Biochemist: The target is a DUF295 domain-containing protein from Strongyloidea, possibly a single domain of it: MLSPIATVLLVVLVEWTTSSSSSCDPHLLELCPRCCAMLFSNYDCDIKEVLRLKVNGNGVLGAIWDDAPVAAIVRSGCLLELWDFRNQTGSHRSFGLDGYEIYQFDRYGFESVASSARCTCIK

The starting binder is a nanobody: QVQLVESGGGLVQAGGSLRLSCAASGYTGSIQFTGWYRQAPGKERELVAGIVISDDNTYYADSVKGRFTISRDNAKNTVYLQMNSLKPEDTAVYYCAALDRLRPGYLYWGQGTQVTVSS

Computed backbone of the complex, before any changes:
């Protein structure tokens, strides 16, 4: 007879393990003091696969990063803007100035969509 | 949902002034940022001035610093852009935009108002 305690422990362990494997760390911004935002091609925010956007960074994401970003870390007080076209037109998303620092783009329908960006720090 | 309505655009001679208004209506209590963007023909839409609602910190693009002033009137849910010493290169459609904490990732946009500065 399986005890109720064993069932509860299995559920807790699964949730804990899943949650901890998907987290980004905003302290990664300490590796780039002049960065407005960091764009990642994975949800684990692996620093080996990062595009650094400096304050007032503006333009095309480039051949490697076009349609690649899936997540971002945005410095507090800054606003990251993304567009699906290279000329900052079409679908548009804005991240920052809302109390969050970490954004996973699948939650906004923008996973692997962006082709251009602008990052502006307001404070 | 939030609605933004711009007013105050028009035709003005170089060196003149205009005051744009952005009136917000609907569920406005969670707006965290209001900005003025502009777009000239053939150019990218750019943020020219912005205000963070919680602390009134302001932003100005280098091209407008010292000439444009953003301010707000909380009682009217309105944000203003005072544009002084206008130049022909300020000619654009000006858009009010707002960031709402309850709809992260998206900006609300007004319809735009034309500003034309003749030499």
């Amino acid at each position: 007879m399986l005890s109720p305690i064993a069932t509860v422990l299995l559920v807790v362990l699964v949730e804990w393990t899943t949650s901890s494997s998907s987290s980004c760390d905003p302290h990664l911004l300490e590796l780039c003091p002049r960065c407005c935002a960091m764009l990642f091609s994975n949800y684990d925010c692996d620093i080996k696969e990062v595009l650094r956007l400096k304050v007032n960074g503006n333009g095309v994401l480039g051949a490697i990063w076009d349609d690649a970003p899936v997540a971002a870390i945005v410095r507090s007080g800054c606003l990251l803007e993304l567009w699906d076209f290279r000329n900052q037109t079409g679908s548009h998303r804005s991240f920052g100035l809302d109390g969050y620092e970490i954004y996973q783009f699948d939650r906004y329908g923008f996973e692997s969509v962006a082709s251009s960006a602008r990052c502006t720090c307001i404070k | 949902q939030v609605q933004l309505v711009e007013s105050g655009g028009g035709l003005v001679q170089a060196g003149g002034s205009l005051r744009l208004s952005c009136a917000a209506s609907g569920y406005t209590g969670s707006i965290q940022f209001t900005g003025w963007y502009r777009q000239a023909p053939g150019k990218e839409r750019e943020l020219v001035a912005g205000i963070v609602i919680s602390d009134d910190n302001t932003y100005y693009a280098d091209s407008v610093k010292g000439r444009f002033t953003i301010s707000r009137d909380n009682a009217k849910n309105t944000v203003y852009l005072q544009m002084n010493s206008l130049k022909p290169e300020d000619t654009a459609v000006y858009y009010c935009a707002a960031l709402d904490r309850l709809r992260p990732g998206y900006l609300y946009w007004g319809q735009g108002t034309q500003v034309t500065v003749s030499s």

Where does it sit?

Structural biologist: The structures and binding changes here are all computed, not measured. Numbering runs sequentially along each chain, without an antibody scheme.

The binder's CDR3 lies along the target strand carrying R93 and S94, also reaching D98 and the helical Y108. CDR1 and CDR2 cover target L97, T120 and I122, while framework residues Y37, E44 and W109 meet target E81, Q88 and H92. Each mutant is built on the best design so far, the baseline.

Biochemist: Does T58I/L107F improve affinity?

Structural biologist: No, predicted affinity drops. Binder T58 in CDR2 only grazes target I122, while L107 in CDR3 rests against target S94. The mutant cannot be placed reliably, so neither change can be singled out.

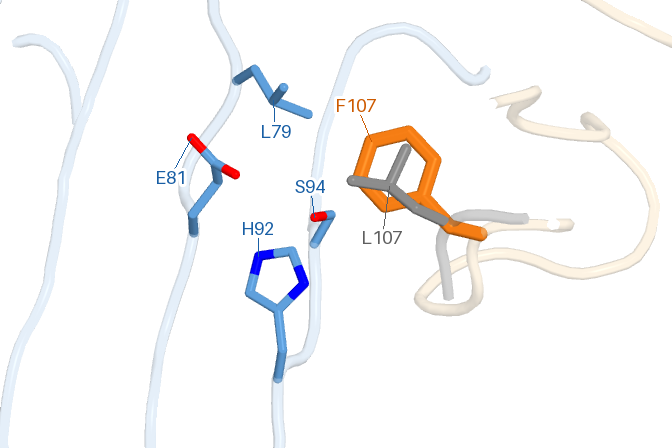
L107F near target E81, H92 and S94, with the old side chain gray, the new one orange and target residues blue. Each close-up shows one of several predicted models, with close polar atoms joined by dashes; some don't hold up in repeat predictions, and the text doesn't count them.

Biochemist: Relative to the baseline, would L99R raise or lower binding?

Structural biologist: Lower it, the prediction says. Binder L99 in CDR3 lies against target D98. Arginine might seem a natural partner for aspartate, but no dependable pose emerges to support a salt bridge.

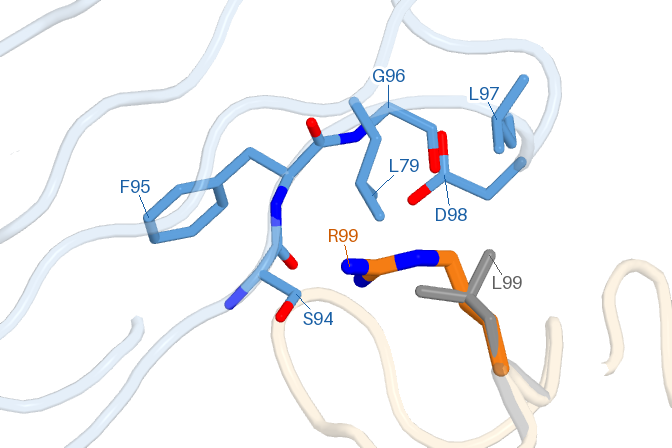
L99R overlaid on the baseline pose, near target L97 and D98.

Biochemist: Would Y59V/Y106R tighten or loosen the grip?

Structural biologist: Loosen it, as modelled. Binder Y59 covers target T120 and I122. Binder Y106 lies against target R93 and hydrogen-bonds to it and to the backbone of target Y108. The new arrangement is uncertain, but both rings are gone, and arginine could repel R93.

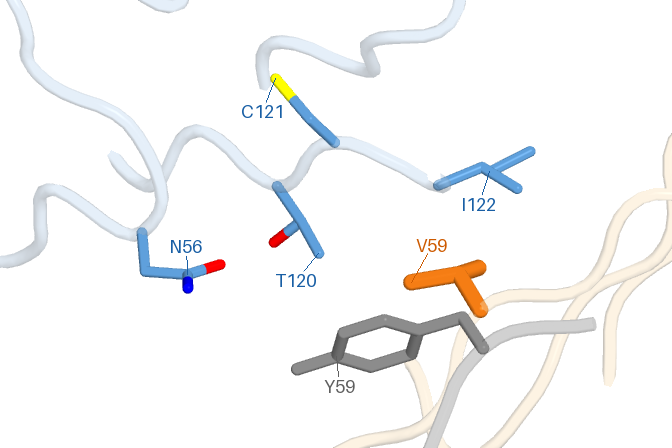
Y59V beside target T120 and I122.

Biochemist: Is Y59M/Y106E bad news for binding?

Structural biologist: Yes, predicted binding suffers. The same tyrosines go, and no convincing complex results. Apparently a flexible hydrophobe near target I122 and a negative charge near R93 cannot together replace them.

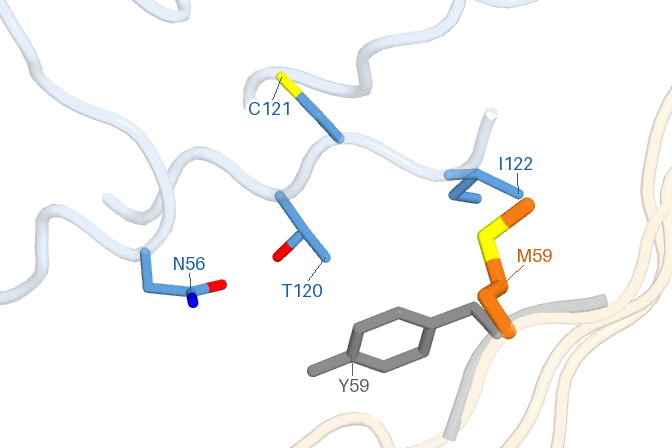
Y59M overlaid on the baseline pose, near target T120 and I122.

Biochemist: Would Y59T make a stronger or weaker binder?

Structural biologist: Weaker, by prediction, with no settled pose. This isolates binder position 59: threonine keeps a hydroxyl, but is probably too short to span target T120 and I122 as the ring does.

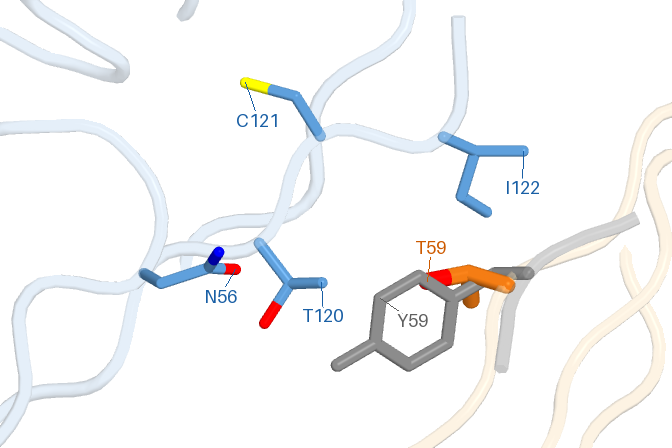
Y59T beside target T120, C121 and I122.

Biochemist: Can you tell me whether V52W/L99Q improves affinity?

Structural biologist: Computed affinity falls. Binder V52 touches target I122, and L99 touches target D98. Tryptophan may crowd the first site, or glutamine may be too polar for the second, but the mutant's placement is too doubtful to tell.

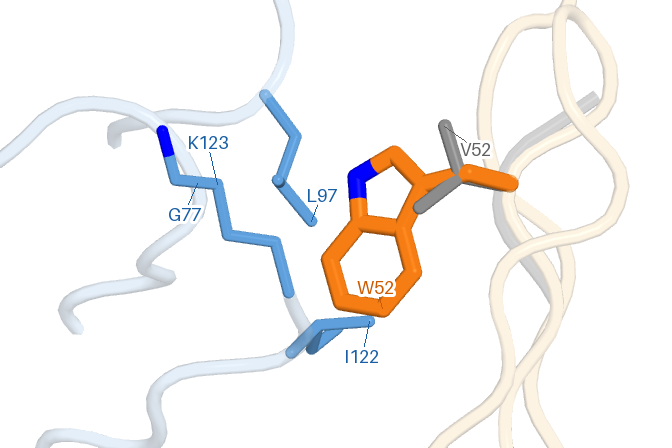
V52W overlaid on the baseline pose, near target L97, I122 and K123.

Biochemist: Should G105T/Y106V raise or lower binding?

Structural biologist: It is expected to lower it. Binder G105 makes a backbone-to-backbone hydrogen bond with target S94, next to where Y106 holds target R93. No reliable pose remains, perhaps because valine cannot supply the tyrosine's hydrogen bonds or threonine fits poorly against the strand.

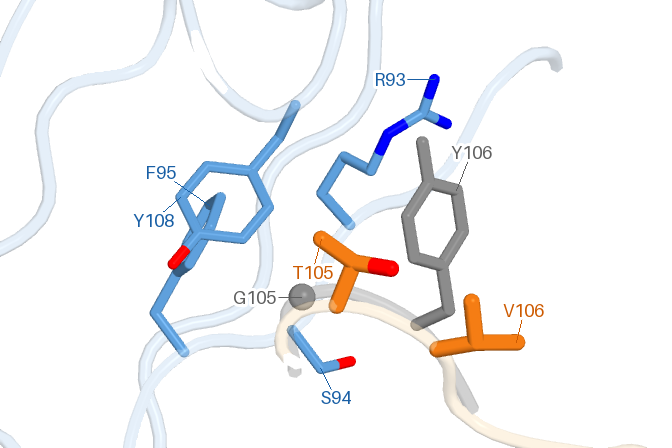
G105T/Y106V overlaid on the baseline pose, near target R93, S94, F95 and Y108.

Biochemist: Does L99W/Y106L tighten or loosen the hold?

Structural biologist: It loosens the predicted hold. Tryptophan adds bulk beside target D98, and leucine lacks the ring and hydroxyl that tyrosine offers target R93. Either could hurt, though the new contacts are unresolved.

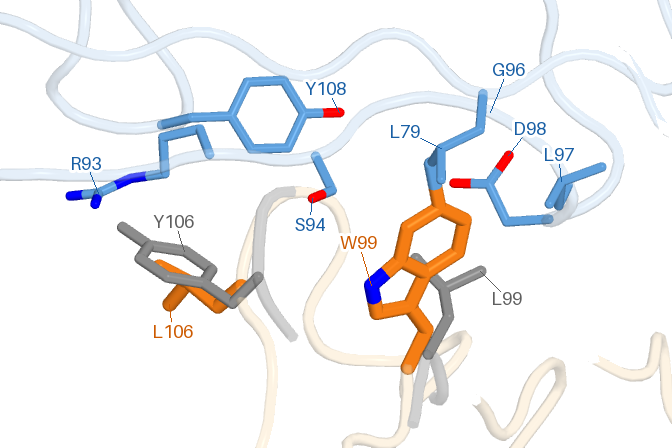
L99W/Y106L among target R93, L97, D98 and Y108.

Biochemist: Is V52L/P104V bad news?

Structural biologist: No, predicted binding rises, and this becomes the baseline. Binder L52 keeps valine's contact with target I122 and adds L97 and K123. Binder V104 reaches target Y100 and Y103 as well as proline's partner, Y108. Fuller nonpolar packing plausibly helps, though the credit cannot be divided.

Elsewhere, binder D55 gains a salt bridge to target K123 and binder R101 meets target D98, while Y106 loses its bond to the target backbone.

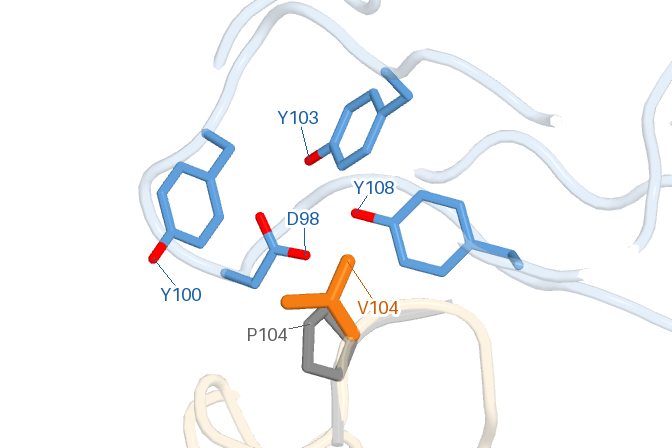
P104V beside target Y100, Y103 and Y108.

Biochemist: With G105A, is the binder stronger or weaker?

Structural biologist: Much stronger in the prediction, so the change is kept. Alanine preserves the backbone bond to target S94 and adds packing against F95 and Y108, suggesting that its methyl fills a small gap between the rings. Binder Y106 also regains its bond to the target Y108 backbone.

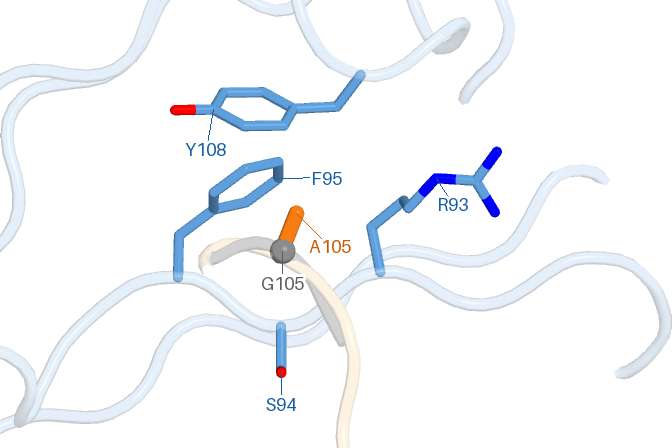
G105A beside target S94, F95 and Y108.

Biochemist: Does L99Y improve affinity?

Structural biologist: No, modelled affinity drops. Leucine now touches target L97 and D98. Tyrosine keeps both, adds target L79, S94, F95 and G96, and hydrogen-bonds to D98 and the G96 backbone. These richer contacts do not explain the loss.

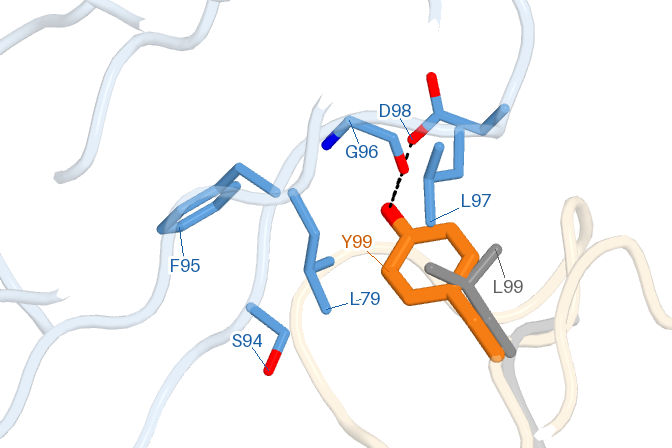
L99Y among target L79, G96, L97 and D98.

Biochemist: Would Y59K/A105Y raise or lower binding?

Structural biologist: Lower it sharply, by prediction, leaving no trustworthy pose. Lysine replaces the ring over target T120 and I122, and tyrosine probably overfills alanine's space beside target F95 and Y108.

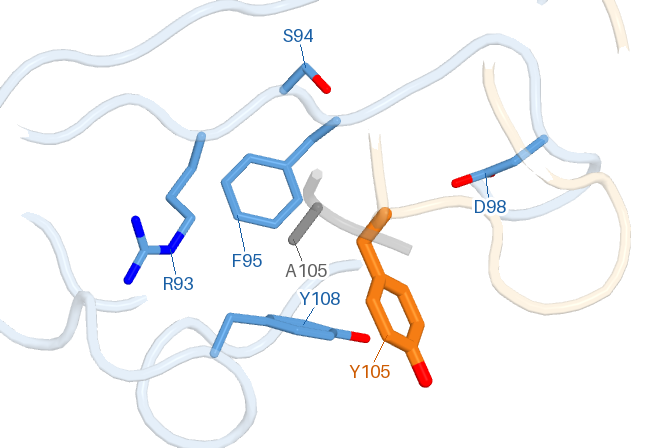
A105Y overlaid on the baseline pose, near target S94, F95 and Y108.

Biochemist: Would N57S/L99V tighten or loosen the grip?

Structural biologist: Tighten it, as computed, and both changes carry forward. Binder N57 only brushes target I122 and K123, whereas serine settles against K123. Binder V99 retains leucine's contacts with target L97 and D98. The smaller residues may fit more easily, even though binder R101 eases off D98 and Y106 again loses its bond to the target backbone.

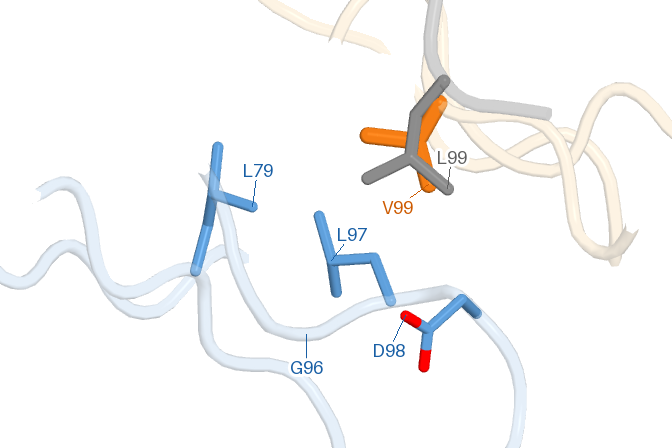
L99V beside target L97 and D98.

Biochemist: Is F33I bad news for binding?

Structural biologist: Yes, predicted binding suffers badly. Binder F33 in CDR1 bridges target L97 and I122. Isoleucine is also hydrophobic, yet gives no credible pose, so the ring's reach and shape seem to matter.

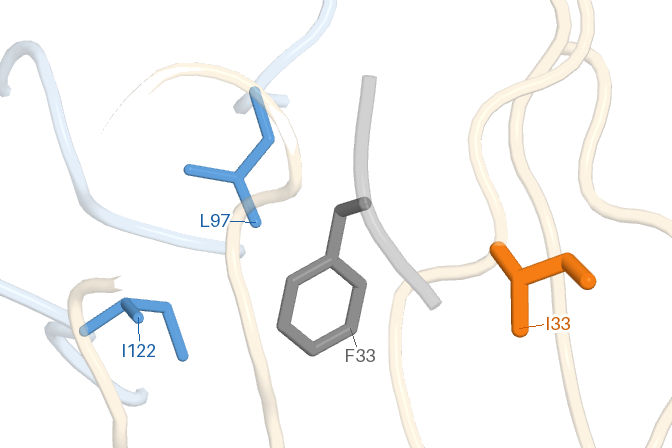
F33I overlaid on the baseline pose, near target L97 and I122.

Biochemist: Would you call Q32N stronger or weaker?

Structural biologist: Neither; predicted binding is comparable, and the baseline stands. Binder Q32 skims target L97 and D98. Asparagine hydrogen-bonds to the L97 backbone and binder R101 returns to D98, without evident benefit.

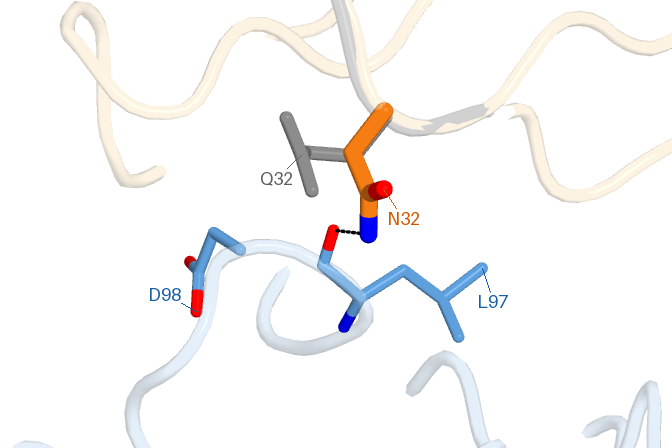
Q32N beside target L97 and D98.

Biochemist: Does V104F/Y106E improve affinity?

Structural biologist: No, computed affinity drops steeply. Binder F104 keeps target Y108 but loses Y100 and Y103. Binder E106 hardly reaches target R93 despite their opposite charges, forfeiting tyrosine's packing and hydrogen bond. Binder E44 gains a salt bridge to target R118 and binder A105 meets R93, but these do not compensate.

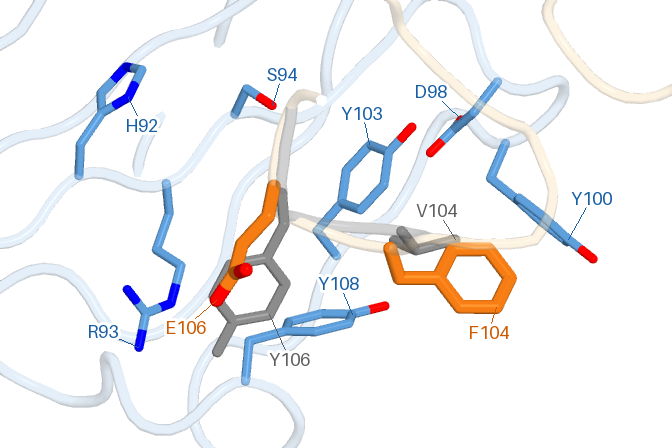
V104F/Y106E among target R93, Y100, Y103 and Y108.

Biochemist: Would R101K raise or lower binding?

Structural biologist: Neither; predicted binding is about the same, so arginine stays. Binder R101 sits at the fringe of target D98 and Y100. Lysine packs against D98 and carries the same charge, which may be why little changes.

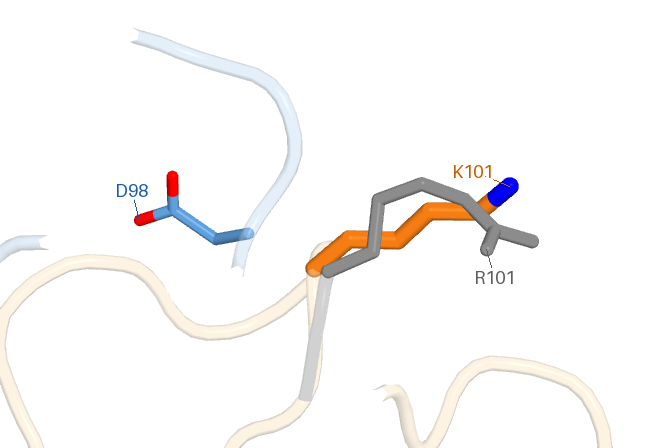
R101K beside target D98.

Biochemist: Which design is best overall?

Structural biologist: The one carrying V52L/N57S/L99V/P104V/G105A. It is predicted to bind far better than the start, with a confidently modelled interface: QVQLVESGGGLVQAGGSLRLSCAASGYTGSIQFTGWYRQAPGKERELVAGILISDDSTYYADSVKGRFTISRDNAKNTVYLQMNSLKPEDTAVYYCAAVDRLRVAYLYWGQGTQVTVSS

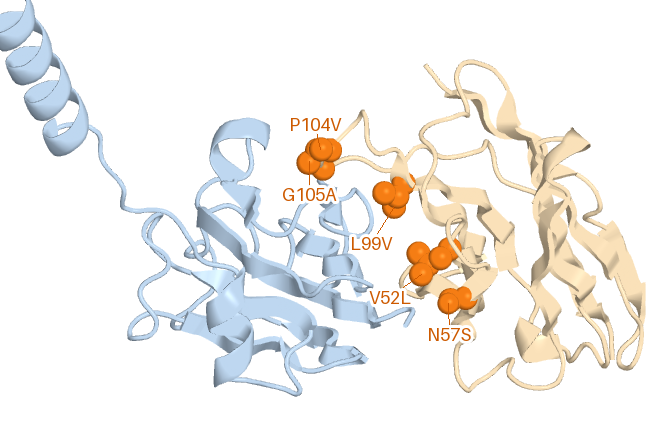
The final complex, with the target pale blue, the binder pale orange and side chains that differ from the start as orange spheres.

Biochemist: What does this target want from a binder?

Structural biologist: Around target L97, T120 and I122, the predictions favor aromatic rings at binder 33 and 59, with leucine at 52. Nearby, binder D55 and S57 engage target K123. In CDR3, they favor compact nonpolar residues: V99 against target L97 and D98, V104 among the target tyrosines, and especially A105 beside target F95 and Y108, the only gain traced to a single change. Binder Y106 is best kept against target R93, although its replacements all come with a second change.

They disfavor removing those binder rings, putting large side chains at 99, and probably adding more bulk at 52, 104 or 105. An opposite charge or an extra hydrogen bond is not enough by itself; a close fit appears to matter more.